# Improving a nanobody against an EfeO-type cupredoxin-like protein, one mutant at a time

The target is the EfeO-type cupredoxin-like domain-containing protein, from Bacteria.

Target sequence: MRRLLLGAAVAAALLAACGGEEAPPAVGTPVTSATIRALPGLRFDQRQLTVAAGQAITVVLDNQEQGVPHNFTVWRDRTMQERIAGSDDCTGPCQEAVVVPPLPAGRYYFNCTIHPAEMRGDYIVR

Starting nanobody, with residues numbered sequentially along the chain: QVQLQESGGGLVQAGGSLRLSCAASGSGFSIIAAGWYRQAPGKQREFVAISQGDFIKYAGSVKGRFTISRDNAKNTVYLQMNSLEPEDTAVYYCNVWIGIDKYWGQGTQVTVSA

The two are predicted to dock like this:
């Protein structure tokens, strides 16, 4: 014999604010060159690059992950059957440049081929 | 076919300067981008500089000391190296992009004595 006090369900305070917000897509001017960083923990610093259609794009991989090899590779899509361009591997700290050929507007895919599950993103051409 | 010929390497004392050249033989093509890499004995090849249009990037270790440039009329890429340090000792390789194809030079030795 004792009544249990119902605790207030504060679960509704769970962050309806900015919690579910994805990073916005790149809405600005497409770039003609980019630097993408490989960071400790098998991560790129960007999950999307937005680049200009119809011109060559220089991407510099800046591998800041000491002792870990990475590359930057662009594919037609996530099946990874059609490779478009890629950097050589380098073991951090290091930098590698790659020139991606002119592409028609569309959604492409990038990854590190050594760590494809962890390091990937969209290569948006417009 | 396109062949790259590097020149301008040599022995120099620390604090000195060298200018490397990389001439692409042939005609009827345009170099889209050009770069320099280097490799010291027992080390992996490392990026030095790249130029594509107005975009230029340097490795942090050479920024402010090295300058990449191009003479498109001569299909020639240059690397001006100032304030050289013993750590700059390496074989220097140029590369160029023509279309989507990348071409490498044979390399030129740079040796910087203390």
């Amino acid at each position: 014999m004792r009544r249990l006090l119902l605790g207030a369900a504060v679960a509704a305070a769970l962050l309806a604010a900015c919690g579910g917000e994805e990073a916005p897509p790149a809405v600005g001017t497409p770039v003609t060159s980019a630097t993408i960083r490989a960071l400790p923990g098998l991560r790129f610093d960007q999950r999307q690059l937005t680049v200009a259609a119809g011109q060559a794009i220089t991407v510099v991989l800046d591998n800041q992950e000491q002792g870990v090899p990475h590359n930057f590779t662009v594919w037609r899509d996530r099946t990874m059957q059609e490779r478009i361009a890629g950097s050589d591997d380098c073991t951090g700290p290091c930098q590698e440049a790659v020139v991606v050929p002119p592409l028609p507007a569309g959604r492409y895919y990038f990854n590190c081929t050594i760590h494809p599950a962890e390091m990937r993103g969209d290569y948006i051409v417009r | 076919q396109v062949q790259l010929q590097e020149s301008g390497g040599g022995l120099v004392q620390a604090g000195g300067s060298l200018r490397l050249s990389c001439a692409a033989s042939g005609s009827g093509f345009s170099i889209i981008a050009a770069g320099w890499y280097r490799q010291a004995p027992g080390k992996q090849r490392e990026f030095v500089a790249i130029s594509q249009g107005d975009f230029i990037k340097y490795a942090g270790s050479v920024k402010g000391r090295f300058t990449i440039s191009r003479d498109n009329a001569k299909n020639t890429v240059y690397l001006q190296m100032n304030s050289l340090e013993p750590e700059d000792t390496a074989v220097y390789y140029c590369n160029v992009w023509i279309g989507i194809d990348k071409y490498w030079g044979q390399g030129t030795q740079v040796t910087v004595s203390a």

Everything below is computational: a structure prediction model supplied both the poses and the verdicts on each design, and no assay has tested any of them.

## CDR3 beside the target's P101

The first mutant carried I100T, a swap in CDR3. The calculation put it about level with the starting design, which therefore stayed the best design so far. I100 had packed against the target's P101, and T100 did the same. Threonine is smaller and more polar than isoleucine, but it probably kept enough of its side chain against the proline for the exchange to cost little.

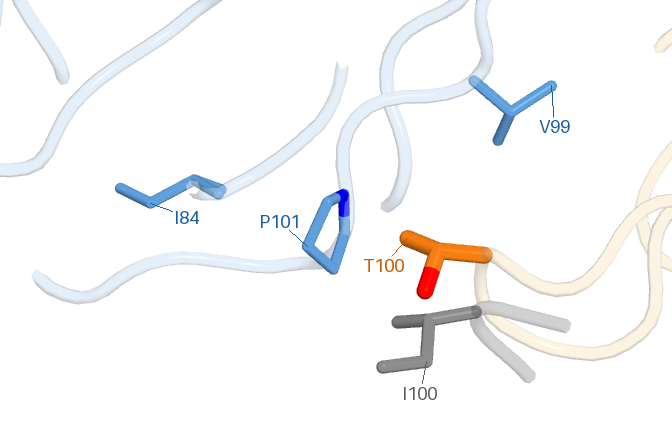
The I100T swap, with the old side chain in gray, the new one in orange and the target's I84, V99 and P101 in blue. Only one of the repeated predictions is pictured each time, with dashes for its possible hydrogen bonds; only those that persist from model to model count as bonds in the text.

The next mutant combined I32R and A33S in CDR1, Y58W in CDR2 and I100T in CDR3. It was strongly disfavored by the calculation, and the starting design was kept. In that design, I32 sat near the target's A56, A33 near V99 and Y58 near Q95, all with only slight contact, while I100 packed against P101. The model could not place the mutant with confidence, so it offers no new contacts to read. Since I100T alone had been close to neutral, suspicion falls on the other three swaps or on the combination, but nothing here separates them.

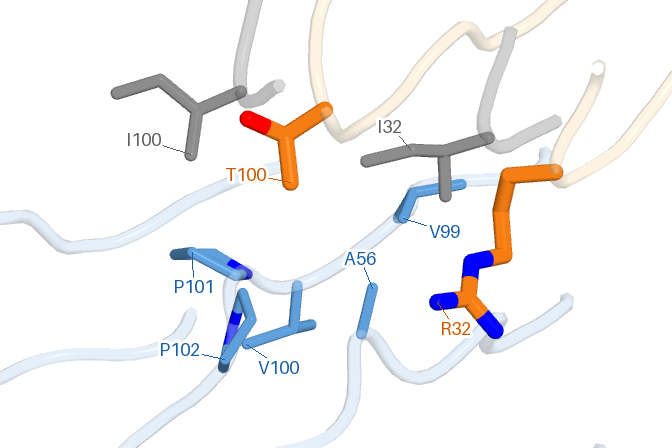
The I32R and I100T swaps, with the target's A56, V99, V100, P101 and P102.

I100V came next, again at the CDR3 position facing P101. Computed binding hardly moved, and the best design so far did not change. V100 packed against the target's P101 just as I100 had. Valine is one carbon shorter than isoleucine but equally greasy, which probably explains why the two were nearly interchangeable.

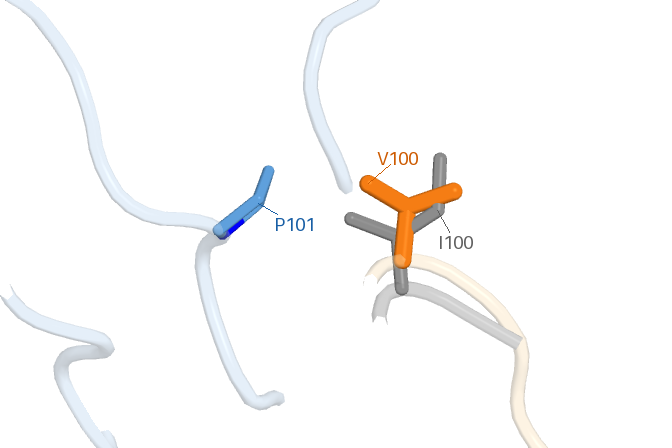
The I100V swap beside the target's P101.

## CDR2 beside the target's T58 and A97

The next mutant carried Q52D, in CDR2. Predicted binding was stronger, and D52 was carried forward. Q52 had made side-chain hydrogen bonds to the backbone of the target's A56 and T58, along with a hydrogen bond to the T58 side chain and packing against that residue. D52 kept only the contacts with the T58 side chain, and the neighboring I50 stopped packing on T58. The contacts therefore shrank while the verdict improved, and they do not explain the gain.

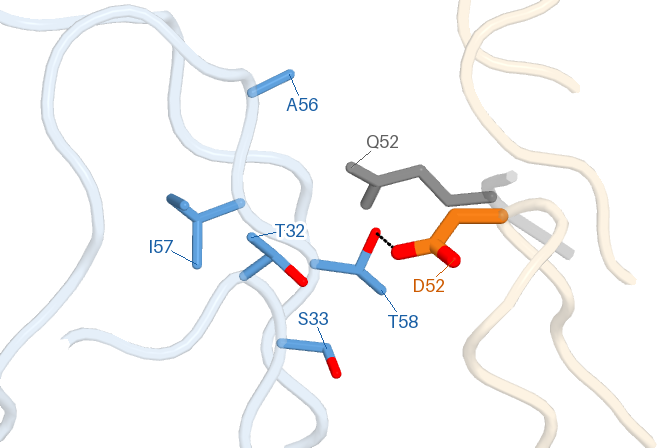
The Q52D swap, with the target's T32, S33, A56, I57 and T58.

Y58A followed, also in CDR2. This mutant was expected to be a weaker binder, and the best design so far was retained. Y58 had only grazed the target's Q95, and A58 made no steady contact with the target at all. Losing so light a touch seems a thin explanation; the tyrosine's aromatic bulk may have mattered in some way that the contacts do not show.

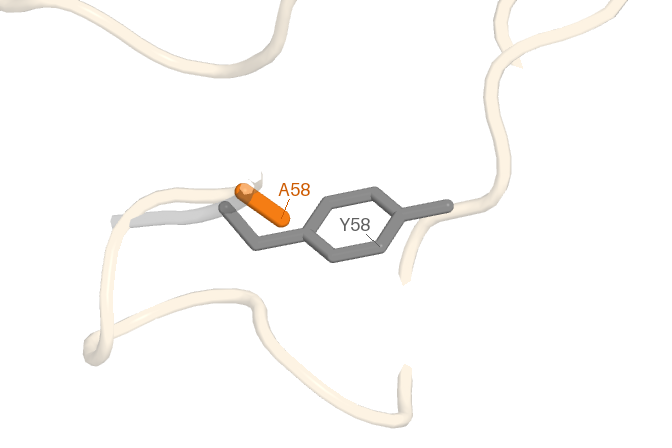
The Y58A swap, at a position with no target residue close enough to be drawn.

The next swap was I50D, deeper in CDR2. The modelled interface deteriorated badly, and I50 was kept. I50 had packed against the target's A97; with D50 the model lost its confident placement. A likely reason is that a charged side chain is poorly suited to a spot where a greasy one had rested on alanine.

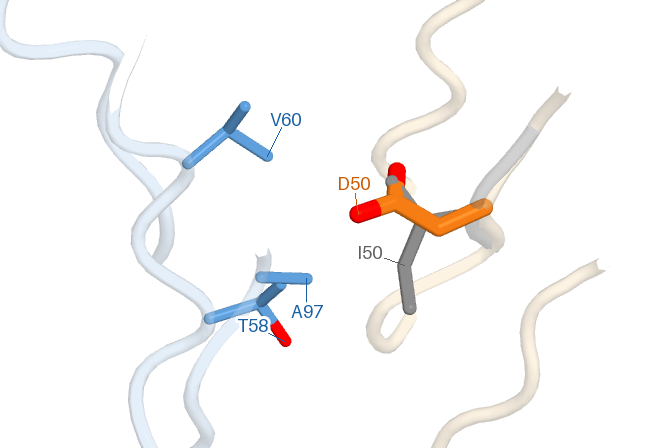
The I50D swap, laid onto the earlier design's pose, with the target's T58, V60 and A97.

## Position 55 in CDR2, and CDR3 alongside

F55A was tried next. The calculation disfavored it heavily, and F55 stayed. This phenylalanine had packed across the target's S33, T58 and V60, whereas A55 only brushed S33. Nearby, the binder's F47 gained packing on A97 and I50 gained packing on T58, while D52 lost its packing on T58. These shifts did not rescue the mutant, probably because alanine is too small to cover the surface that the aromatic ring had covered.

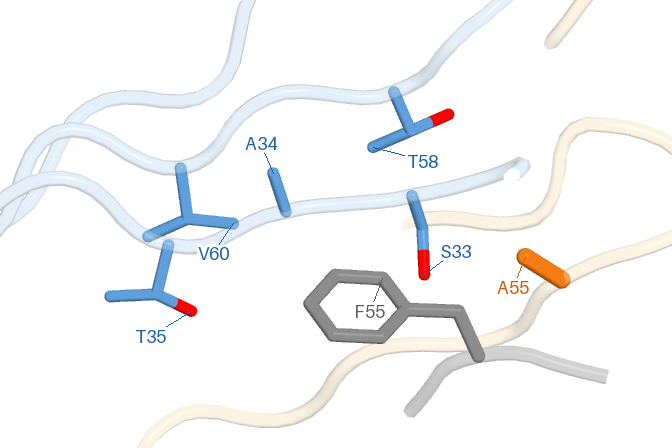
The F55A swap, with the target's S33, A34, T35, T58 and V60.

F55D put an acid at the same position. Computed binding went down sharply, so the phenylalanine was retained. D55 formed a hydrogen bond to the target's T32 and still packed on S33, but contact with T58 and V60 was gone. F47, I50 and D52 shifted as they had with alanine. The new polar contact apparently did not make up for the lost greasy, aromatic one.

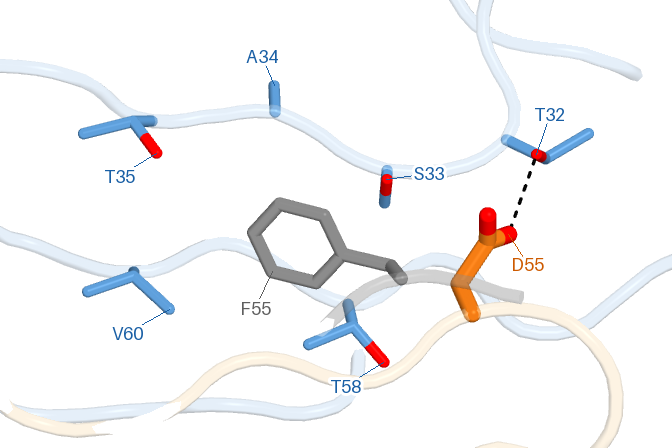
The F55D swap, with the target's T32, S33, A34, T35, T58 and V60.

The next mutant joined F55M in CDR2 to W97Y, I100P and K102Y in CDR3. It was expected to be a far weaker binder, and none of the four swaps was carried forward. Before the change, F55 covered S33, T58 and V60, W97 packed on the target's V98 and V99, I100 packed on P101, and K102 formed a salt bridge with D88. No confident pose came back for the mutant. Tyrosine at 102 cannot replace lysine's positive charge opposite D88, which may have contributed, but the four effects cannot be told apart.

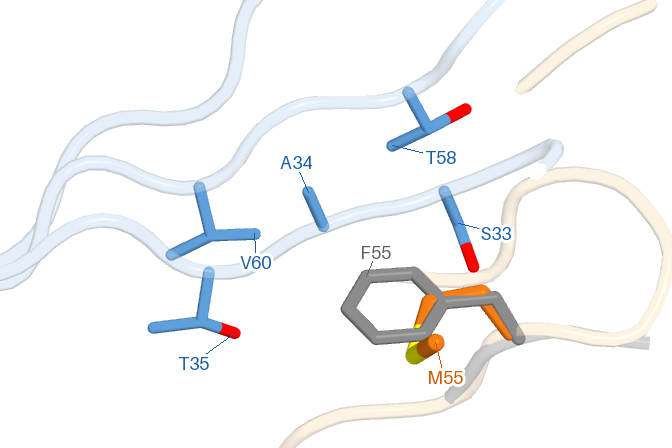
The F55M swap, laid onto the earlier design's pose, with the target's S33, A34, T35, T58 and V60.

## Position 57 in CDR2, and its surroundings

K57Y came next, at the far end of CDR2. The calculation favored it, and Y57 joined the best design so far. K57 had packed only on the target's V60. Y57 packed on both T35 and V60 and added a hydrogen bond to D62, although the binder's Y37 lost its hydrogen bond to the backbone of A97. Tyrosine plausibly suits this patch because its ring can cover greasy surface while its hydroxyl takes part in a polar contact.

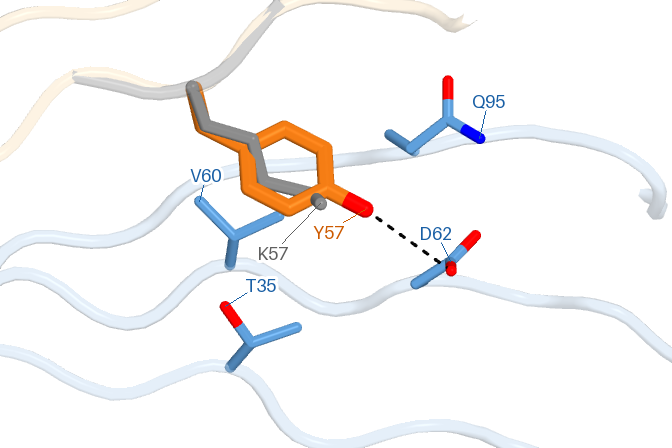
The K57Y swap, with the target's T35, V60, D62 and Q95.

The following mutant combined I32Y and A33K in CDR1 with F55N and A59S in CDR2. Predicted binding was much weaker, and the best design so far stood. I32 had lightly touched the target's A56 and V99, A33 had done the same with T58 and V99, and A59 had grazed Q95; F55 made the broad contact with S33, T58 and V60. The mutant had no reliable pose. Replacing F55 with a small polar asparagine probably hurt, given the earlier results there, but the share of each swap is unknown.

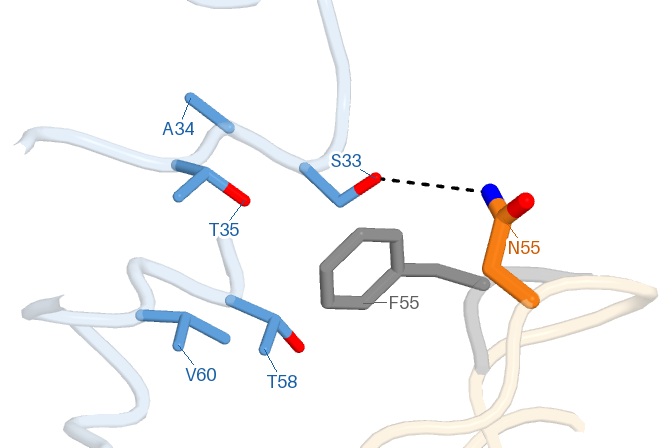
The F55N swap, with the target's S33, A34, T35, T58 and V60.

Next came A33L in CDR1 with D52N, F55L and Y57F in CDR2. The modelled interface was far poorer, and all four swaps were dropped. Many contacts nevertheless survived: L33 packed on T58 and V99, N52 kept the hydrogen bond and packing at T58, L55 still packed on S33 and V60, and F57 packed on V60, D62 and Q95. Missing were L55's contact with T58, the hydrogen bond from position 57 to D62, and packing by Y37 on E96 and by W97 on A97. These losses may have contributed, but they do not single out a culprit.

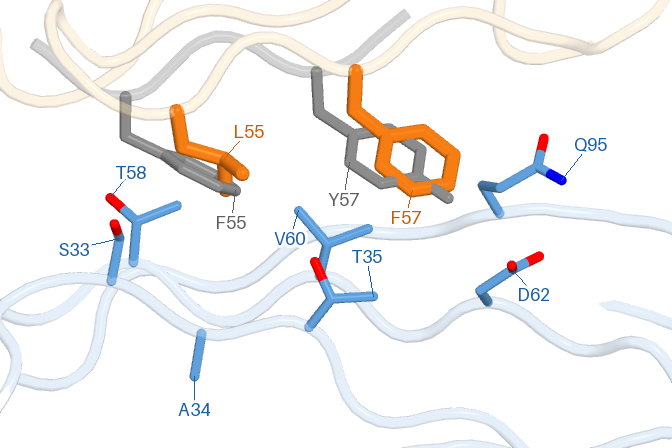
The F55L and Y57F swaps, with the target's S33, A34, T35, T58, V60, D62 and Q95.

A further mutant carried F55S and Y57V in CDR2 with G99L and I100L in CDR3. Computed binding fell steeply, and the best design so far was unchanged. S55 exchanged its predecessor's packing for a hydrogen bond to the target's T32, and V57 packed only on V60. G99 had barely met V99, and L99 found no steady contact; L100 still packed on P101. Two aromatic side chains had been replaced by smaller ones, a probable source of trouble, though the separate contributions remain open.

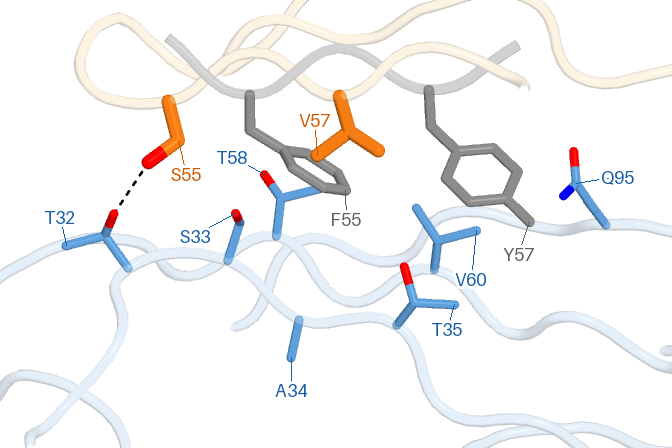
The F55S and Y57V swaps, with the target's T32, S33, A34, T35, T58, V60 and Q95.

## Across CDR1, CDR2 and CDR3

The next mutant brought together I32L and A33G in CDR1 with D52Q and I56K in CDR2. The calculation rated it about equal to the best design so far, which was kept. L32 packed on the target's A56, P101 and P102, and Q52 regained hydrogen bonds to the backbone of A56 and T58. Against that, Y57 lost its packing on T35 and its hydrogen bond to D62, and I100 came away from P101. G33 barely touched V99, and position 56 had no steady contact before or after. Gains and losses may simply have offset each other.

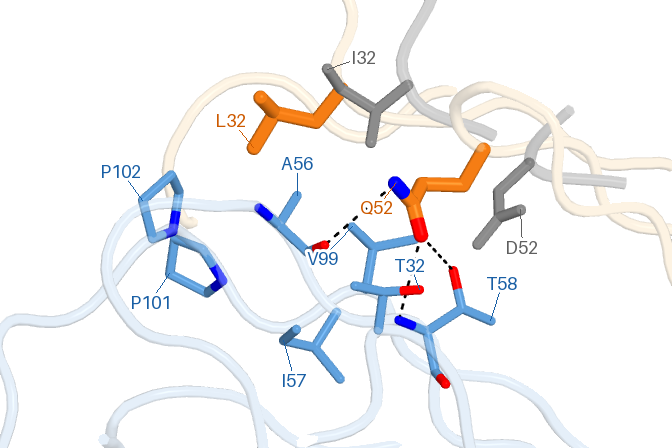
The I32L and D52Q swaps, with the target's T32, A56, I57, T58, V99, P101 and P102.

I50Q and Y57T in CDR2 were then joined to W97I and K102H in CDR3. The result was strongly disfavored by the calculation, and the earlier residues were kept. I50 had lightly touched T58, V60 and A97, Y57 had held T35, V60 and D62, W97 had packed on A97 and V99, and K102 had paired with D88. None of this could be traced in the mutant, which had no dependable pose. Both aromatic residues were lost at once, which may have mattered, but no single swap can be blamed.

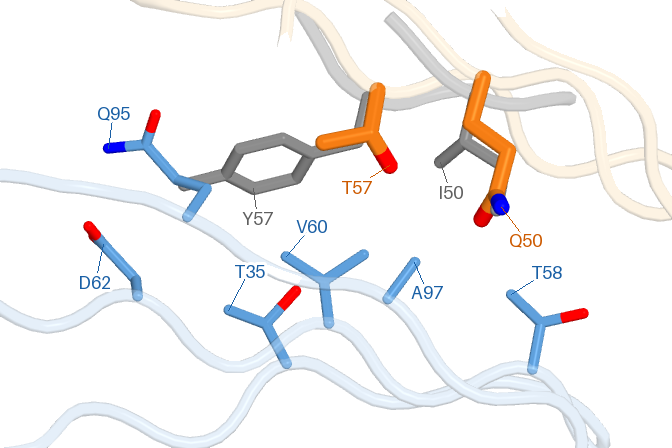
The I50Q and Y57T swaps, laid onto the earlier design's pose, with the target's T35, T58, V60, D62, Q95 and A97.

Y57M tested position 57 by itself. It was predicted to bind far more weakly, and Y57 stayed. M57 still packed on the target's V60 but lost T35 and the hydrogen bond to D62. Y37 regained its hydrogen bond to the backbone of A97 while giving up packing on E96. Methionine is greasy but has neither ring nor hydroxyl, a likely reason that it could not stand in for tyrosine.

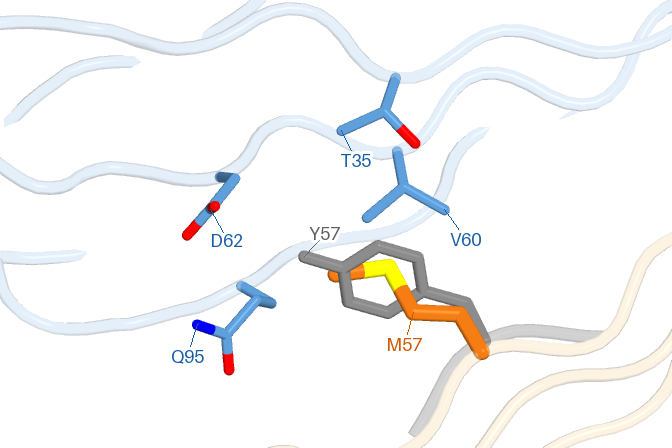
The Y57M swap, with the target's T35, V60, D62 and Q95.

Another mutant combined G28T in CDR1, D52R in CDR2, and W97F and I100T in CDR3. The modelled interface improved, and all four swaps were carried forward. R52 made hydrogen bonds to the backbone of the target's T32 and A56 and to the T58 side chain, and packed on T32. F97 packed on A97, V98 and V99, while T100 packed on V99 and P101. T28 touched nothing steadily, as G28 had not. Arginine's longer reach may have helped, but the gain belongs to the set, not to any one swap.

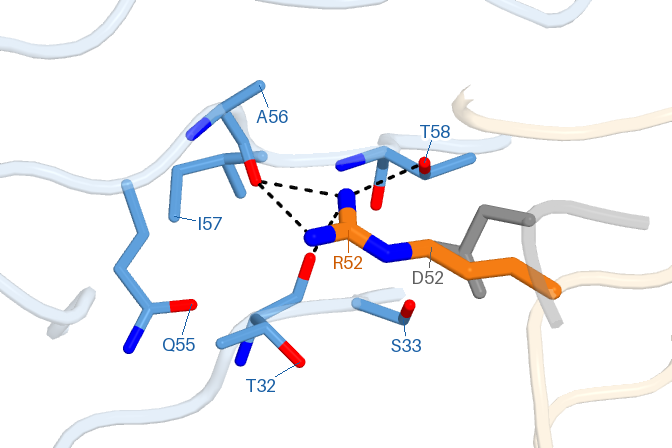
The D52R swap, with the target's T32, S33, Q55, A56, I57 and T58.

## The final design

That mutant was the overall best, and its predicted binding was far stronger than the starting design's. It differs from the start by G28T, Q52R, K57Y, W97F and I100T.

Final nanobody: QVQLQESGGGLVQAGGSLRLSCAASGSTFSIIAAGWYRQAPGKQREFVAISRGDFIYYAGSVKGRFTISRDNAKNTVYLQMNSLEPEDTAVYYCNVFIGTDKYWGQGTQVTVSA

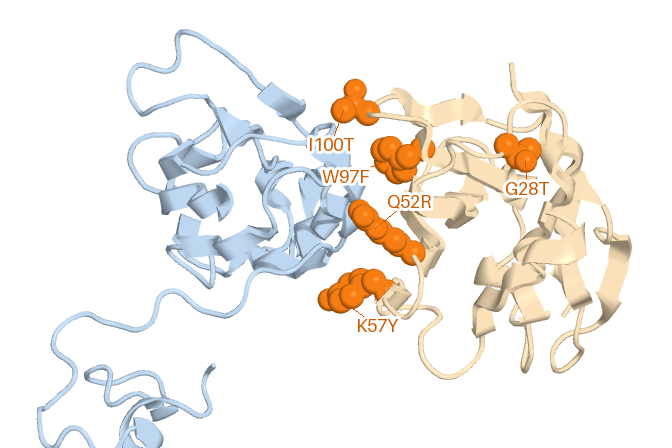
The whole final complex, with the target in pale blue, the binder in pale orange and the side chains that differ from the start as orange spheres.

## What this target wants from a binder

The predictions favor a greasy, aromatic core in CDR2. Position 55 should stay phenylalanine, over the target's S33, A34 and V60: alanine and aspartate each failed badly alone, and every mutant with another residue there also fared far worse. Position 57 favors tyrosine, against T35, V60, D62 and Q95. Lysine was weaker and methionine much weaker, although one mutant held level without the hydrogen bond to D62. Position 50 favors isoleucine and should not carry an acid.

Position 52 is more open. Aspartate beat glutamine when tested alone, and arginine arrived with a group that improved further, so neither charge nor contact count gives a simple rule. Tyrosine is preferred to alanine at 58, for reasons the contacts leave unclear.

In CDR3, position 100 accepts isoleucine, valine or threonine beside P101. An aromatic residue at 97 suits A97, V98 and V99, with phenylalanine in the best design, though its own effect was never isolated. Lysine at 102 is worth keeping for its salt bridges with D88 and E96; it was replaced only in mutants that failed with several swaps at once. In the framework, Y37 reaches E96 and was never varied.

Above all, the predictions advise against shrinking F55, putting a charge at position 50, or trading Y57 for a plain greasy chain.